# Refining a minibinder against a DUF5615 protein

The target was a DUF5615 domain-containing protein from Verrucomicrobiota, and the sequence used may be one domain of it.

Target sequence: MKLLFDQNLSHRLVRALQDLFPDSLHVRHLGLAEADDLEIWNYAKERDLVIVTQDSDYPDWNKLRGAPPRIVWLRCGNASVDEIERKLRHAADRILSMRTQHDVEIVEVW

The starting design was a helical minibinder of 88 residues that could not be placed reliably on the target.

Starting sequence: PSETARELLEIVRKFFRENFESFYRENPEMPEEEFIPDLFVAFFLFLQKERPEVFDLSDEEMNANVDVLFAEFREMVRKRLREARLAQ

Here is the predicted structure of the unmutated complex.
């Protein structure tokens, strides 16, 4: 499973989580840091990436458009890179289950 | 450009010498707007092998270096794609 971290999250999460989510990307790694949300959505859809975001826009688009892409929604507010890493590690089994549980389109991480 | 930016540009040139032709051959009809990001991903994997310490940079340093790097990378891809397609 490959994650795509949006521009508001640290690029350092890619390396920090490579043991659980190898080959994950940050939007800056795609040259899409200045892209609008629709461009990022379509890229993730076409490449089977799971969007990781703190923002409600991608979950709202999932409700309107459906998966793909699936969403990991960080609802933890202001959090350090280390805190976000720990929360994603704790949620890793739920996130990975999206590969086989097709009715789970959004995983919320508090 | 900073010394880090110059070193990264040299790695970009090496990447293109070694990888552009095979990527194009496997994707000759791919639109530029998909080709550029996909090739930039391949470049970041190459960069991880060549200069892994880049991935320990702060977000501010990474952003500053990557913006310069991506602008040059994009122009190199555009040029190479035009040349390859005209040669068909």
């Amino acid at each position: 499973m490959k994650l795509l971290f949006d521009q508001n999250l640290s690029h350092r999460l890619v390396r920090a989580l490579q043991d659980l989510f190898p080959d994950s990307l940050h939007v800056r790694h795609l040259g899409l840091a200045e892209a609008d949300d629709l461009e990022i959505w379509n890229y993730a859809k076409e490449r089977d990436l799971v969007i990781v975001t703190q923002d409600s826009d991608y979950p709202d688009w999932n409700k309107l458009r459906g998966a793909p892409p699936r969403i990991v929604w960080l609802r933890c507010g202001n959090a350090s890179v280390d805190e976000i890493e720990r929360k994603l590690r704790h949620a890793a089994d739920r996130i990975l289950s999206m590969r086989t549980q097709h009715d789970v389109e959004i995983v919320e991480v508090w | 450009p900073s010394e880090t930016a110059r070193e990264l540009l040299e790695i970009v040139r090496k990447f293109f010498r070694e990888n552009f032709e095979s990527f194009y051959r496997e994707n000759p009809e791919m639109p530029e707007e998909e080709f550029i990001p996909d090739l930039f991903v391949a470049f970041f994997l190459f960069l991880q092998k060549e200069r892994p310490e880049v991935f320990d940079l702060s977000d501010e340093e990474m952003n500053a270096n990557v913006d310069v790097l991506f602008a040059e990378f994009r122009e190199m891809v555009r040029k190479r794609l035009r040349e390859a397609r005209l040669a068909q």

All the structures and effects on binding described here were computed, not measured in an experiment. Substitutions always refer to the binder.

## 1. F70A

The first step trimmed F70, in helix 4, to alanine. With no settled pose, the phenylalanine had no identifiable partner. The variant was predicted to bind more tightly than the starting design and was carried forward.

The binder now had a defined position, with A70 just grazing target G31. A ring probably had no room where the helix came so close to the target backbone.

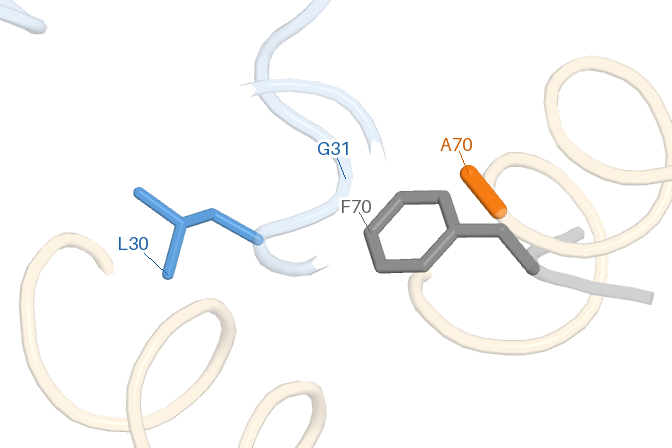
F70A beside target L30 and G31, with the old side chain gray, the new one orange and target residues blue. Dashes in these pictures mark polar contacts in a single prediction; the text goes by what most predictions agree on, which may be fewer bonds.

## 2. D59Q/N63Y

Two helix 4 residues changed together. D59 had rested on target S10, hydrogen-bonding to it and to the backbone of target H11, while N63 had lain against target R28 and hydrogen-bonded to it. Once D59Q/N63Y was introduced, the modelled interaction weakened sharply, and the pair was dropped.

No reliable pose remained. Losing the aspartate's charge or crowding R28 with tyrosine could each have been responsible.

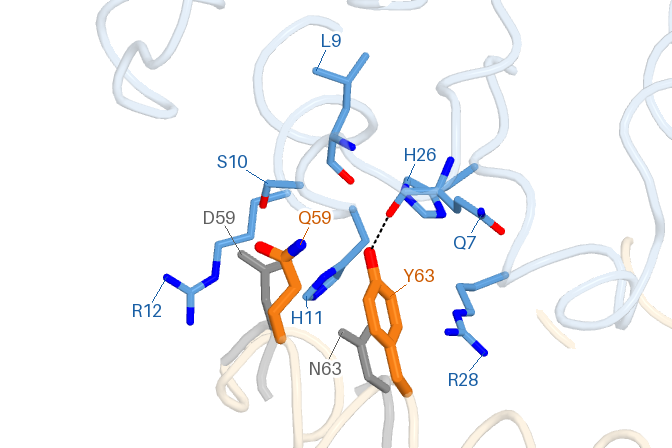
D59Q/N63Y among target residues including S10, H11, R12 and R28.

## 3. L57F

L57, in the loop before helix 4, became phenylalanine. Its backbone had hydrogen-bonded to target H11 and R12. Introducing L57F left predicted binding about the same, and leucine stayed.

F57 kept those bonds, which need no particular side chain. Elsewhere, binder E34 lost a salt bridge to target R47, while binder D67 no longer sat near the like charge of target E34, changes that may have offset each other.

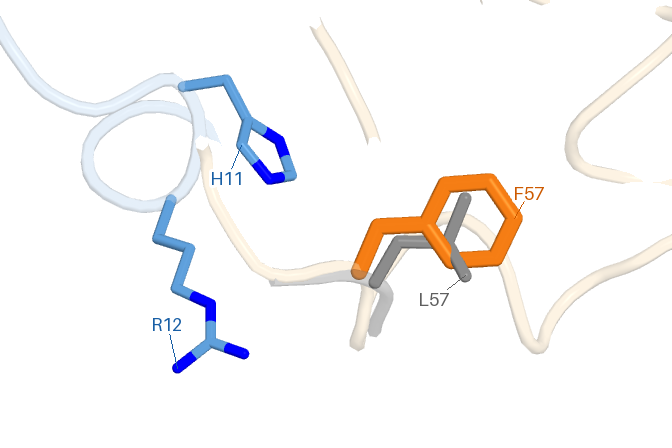
L57F next to target H11 and R12.

## 4. D67N

D67, in helix 4, became its neutral counterpart, asparagine. It had formed a salt bridge with target R28 while lying near the negatively charged target E34. The computed result was a loss of binding relative to the best design so far, so aspartate was retained.

The variant could not be placed with confidence. The attraction to R28 apparently mattered more than any repulsion from E34.

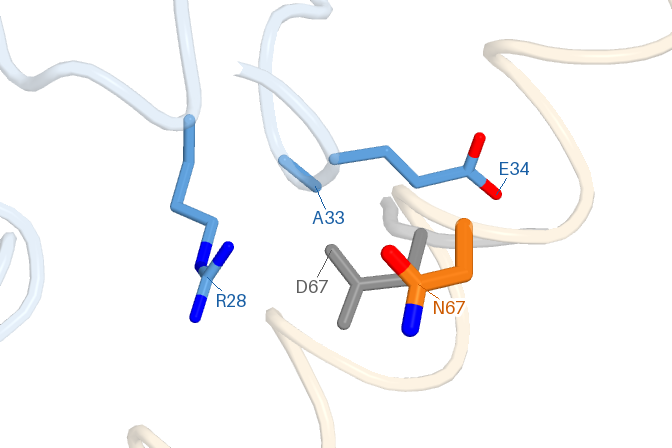
D67N with target R28, A33 and E34.

## 5. D56P

Proline replaced D56 in helix 3, where the aspartate had made a salt bridge to target R15 and a backbone hydrogen bond to target R12. This made the design a far poorer predicted binder, and it was set aside.

The pose became uncertain. Proline removes both the charge and the backbone amide hydrogen, and it restricts the chain's geometry, any of which could have unseated this segment.

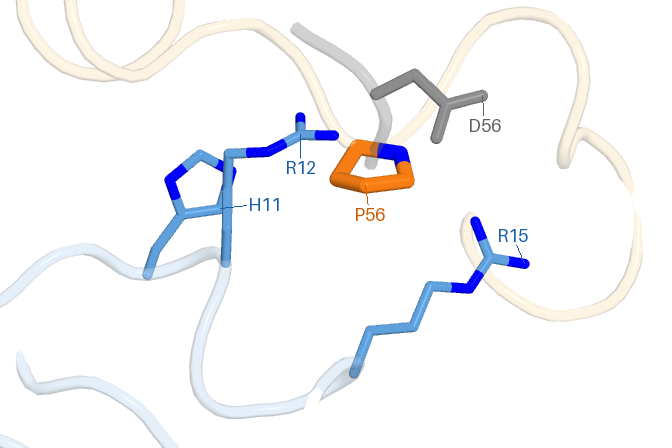
D56P near target H11, R12 and R15.

## 6. F40L

F40, in helix 2, had lain across target H29, L30 and G31, and was changed to leucine. Predicted binding under F40L was severely impaired, and phenylalanine stayed.

No dependable pose emerged. Leucine is also hydrophobic, so the ring's reach and flat face were probably what suited this stretch of the target.

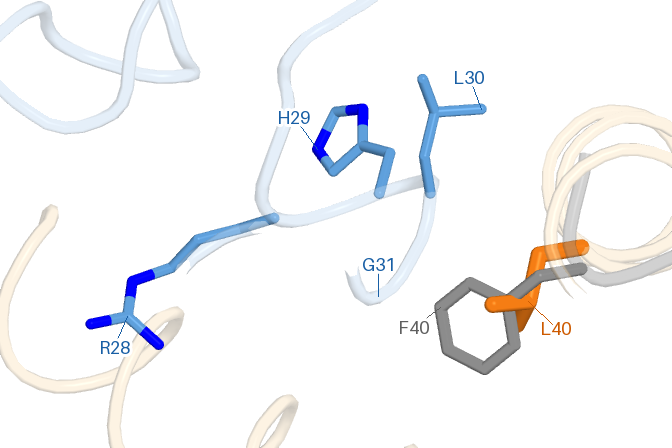
F40L with target R28, H29, L30 and G31.

## 7. L57A

Loop residue L57, whose backbone bonded to target H11 and R12, was shortened to alanine. Against the best design so far, the variant was predicted to bind more tightly, and it was adopted.

A57 kept only the bond to H11. However, the backbones of binder P52 and F55 gained hydrogen bonds to target R15 and H11, respectively. Binder P37 also met target L30, and binder D67 was no longer close to target E34. Since phenylalanine had made little difference here, a small side chain may have let the loop settle as neither bulky residue could.

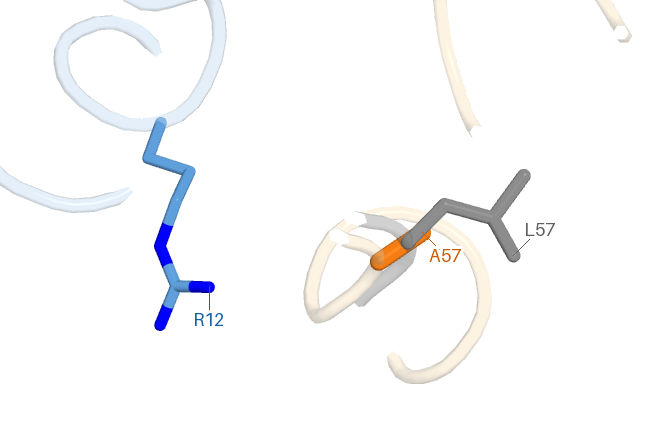
L57A beside target R12.

## 8. E10R/F44M

This step reversed the charge of E10, a helix 1 residue with no consistent target contact, and put methionine in place of F44, which leaned on target H29 from helix 2. With E10R/F44M in place, the modelled interaction strengthened, and both substitutions were kept.

R10 found no steady partner either. M44 still touched H29, while binder F40 lost contact with target L30. Flexible methionine may have fitted the histidine better, but this step alone could not assign the credit.

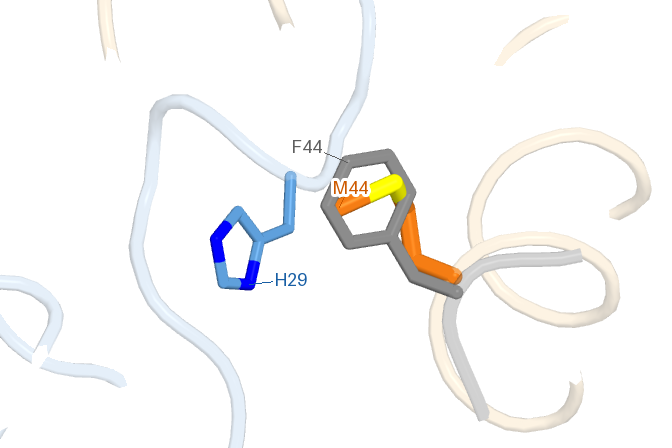
F44M against target H29.

## 9. P52K

P52, in helix 3, had hydrogen-bonded through its backbone to target R15. Introducing lysine left computed binding essentially intact, and proline was retained.

K52 made the same bond, which suggested that the side chain mattered little. New hydrogen bonds, from binder Q48 to the backbone of target S24 and from the binder's A57 backbone to target R12, brought no evident benefit.

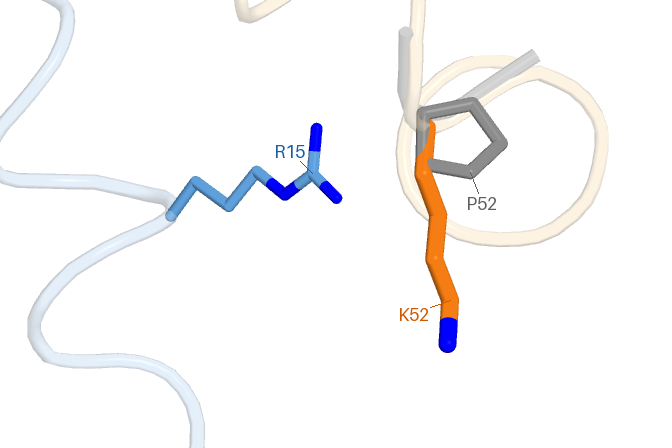
P52K near target R15.

## 10. D67F

Phenylalanine replaced D67, the helix 4 salt-bridge partner of target R28. The result was a large loss in predicted binding, and the substitution was discarded.

F67 made no lasting target contact, and binder P37 exchanged target L32 and Y43 for R47. Both a polar and an aromatic replacement had now fared worse, pointing to the negative charge as the useful feature.

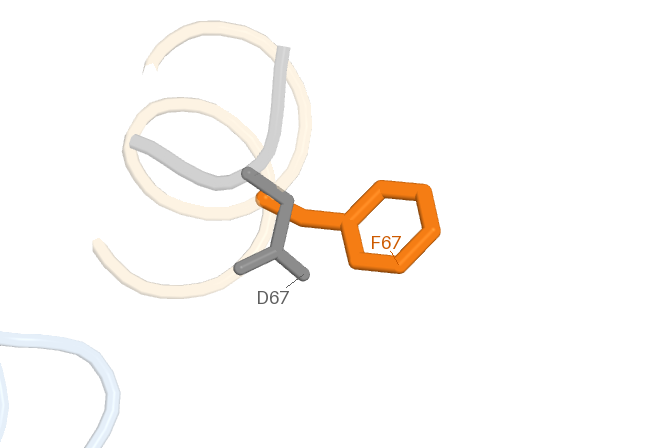
D67F, with the old binder laid onto the new pose and no target residue close enough to draw.

## 11. F40Y

Tyrosine added a hydroxyl to F40, which by now rested on target H29 and G31 from helix 2. Relative to the best design so far, F40Y was predicted to be a much poorer binder and was not kept.

Y40 touched target L30 instead. Binder P37 lost target L32, and binder D38 lost its hydrogen bond to target Y43. The original site probably could not accommodate the hydroxyl's extra length or polarity.

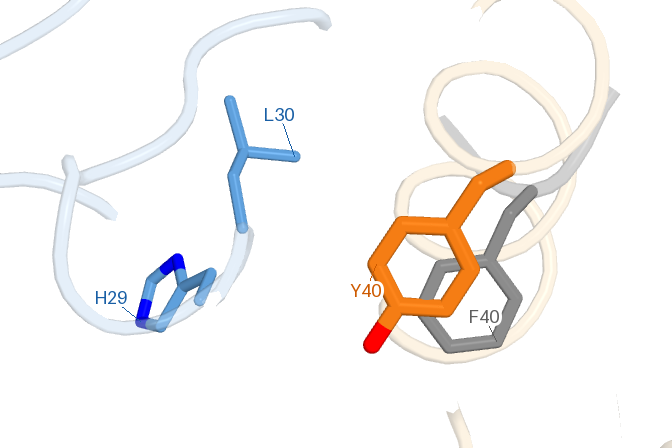
F40Y with target H29 and L30, the old binder laid onto the new pose.

## 12. K49M

K49, a helix 2 residue with no regular partner on the target, became methionine. Modelled binding was greatly impaired, so lysine stayed.

M49 had no regular partner either, yet the pose shifted. Binder L45 reached target H29, Q48 hydrogen-bonded to target H11 and H29, and P37 left target L32 and Y43. The contacts did not explain why this substitution moved the binder.

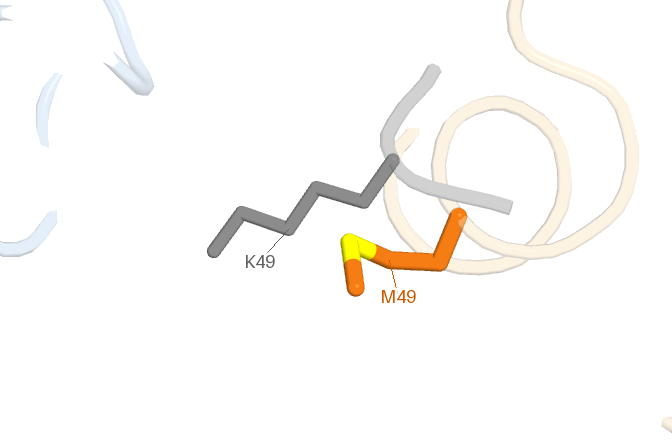
K49M, with the old binder laid onto the new pose and no target residue near enough to show.

## 13. F40S

Small, polar serine replaced F40, removing the helix 2 ring that covered target H29 and G31. The variant was predicted to bind far more weakly than the best design so far and was dropped.

In a shifted pose, S40 hydrogen-bonded to the backbone of target H29 and L32 and touched L30 and L32, but the salt bridge from binder D67 to target R28 was gone. Together with leucine and tyrosine, serine suggested that the size and nonpolar ring of phenylalanine held the interface in register.

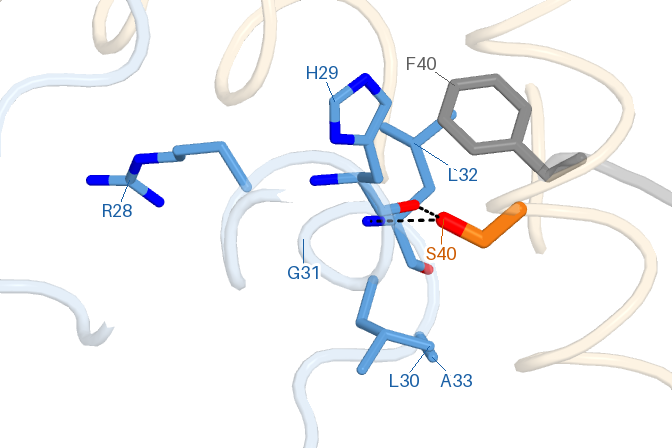
F40S along the target stretch from R28 to A33.

## 14. R10E

R10, in helix 1 and without a steady target contact, reverted to glutamate. Once R10E was introduced, the computed interaction persisted almost unaltered, and arginine remained in the design.

E10 likewise had no steady partner, although the binder's A57 backbone regained its bond to target R12. Because this variant retained M44, it indicated that F44M had supplied the gain in step 8.

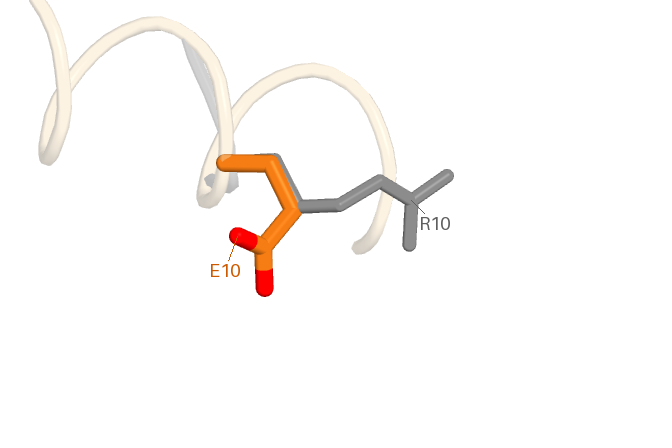
R10E, with no target residue close enough to draw.

## 15. E33R

E33, in helix 2, had only brushed target L32. Introducing arginine raised predicted binding, and E33R was carried forward.

R33 lay against target L32 and E39, formed a salt bridge with E39 and hydrogen-bonded to the backbone of target A33. The gain plausibly came from pairing a long stem that could pack with a positive tip that complemented the nearby acid.

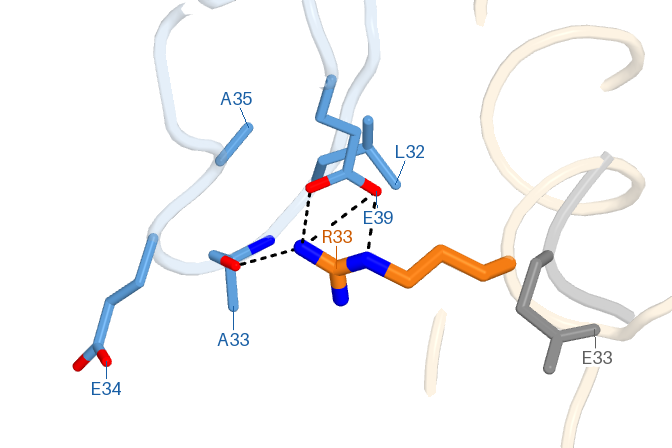
E33R with target L32, A33, E34, A35 and E39.

## 16. D59R

Arginine replaced D59 in helix 4, which had nestled against target S10 and hydrogen-bonded to S10 and H11, including the H11 backbone. The prediction was a heavy loss of binding, and aspartate was kept.

The binder no longer had a reliable pose. A short carboxylate suits the exposed backbone amides where a helix begins, as one does at target H11. Arginine, like the glutamine in step 2, probably fitted this site poorly, and it may also have repelled target R12.

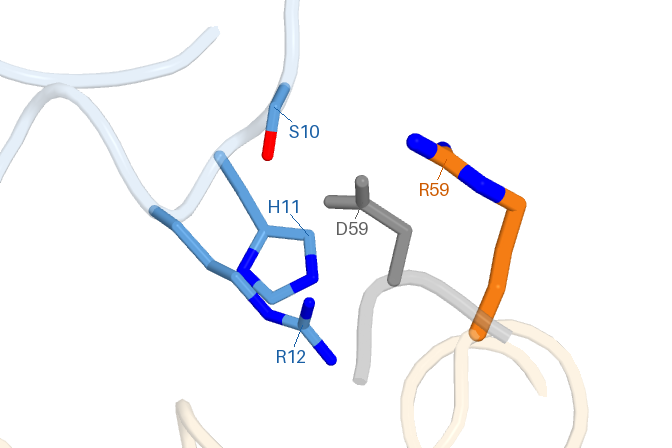
D59R beside target S10, H11 and R12.

## The resulting design

The best design overall came from step 15 and carried E10R/E33R/F44M/L57A/F70A. It was predicted to bind far better than the start, with a confidently modelled interface.

Final sequence: PSETARELLRIVRKFFRENFESFYRENPEMPEREFIPDLFVAFMLFLQKERPEVFDASDEEMNANVDVLAAEFREMVRKRLREARLAQ

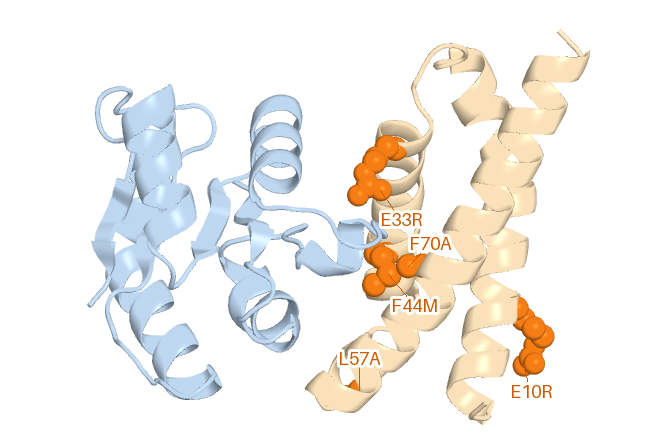
The whole final complex, with the target pale blue, the binder pale orange and side chains that differ from the start as orange spheres.

## What this target wants from a binder

The predictions favored a largely hydrophobic helix 2 face, with binder P37, F40, V41, M44 and L45 covering the target surface around L25 and H29 to L32. Phenylalanine was strongly preferred at position 40 over leucine, tyrosine or serine, while methionine outperformed phenylalanine at 44. Alanine did better than bulky residues at 70, opposite target G31, and at 57, where the binder held the target through its backbone.

Around that patch, the predictions favored complementary polar groups: arginine at 33 for target E39, aspartate at 67 for target R28, and aspartate at 59 for target S10 and H11. Binder D38 and D56 paired with target R47 and R15, respectively, and binder N63 bonded to target R28, although no step cleanly isolated the contributions of those side chains.

The changes to avoid, by these predictions, were removing the acids at 59 or 67, altering the ring at 40, and placing proline at 56. Positions 10 and 52 tolerated the substitutions tried, but K49M showed that a residue without steady target contacts was not necessarily free to change.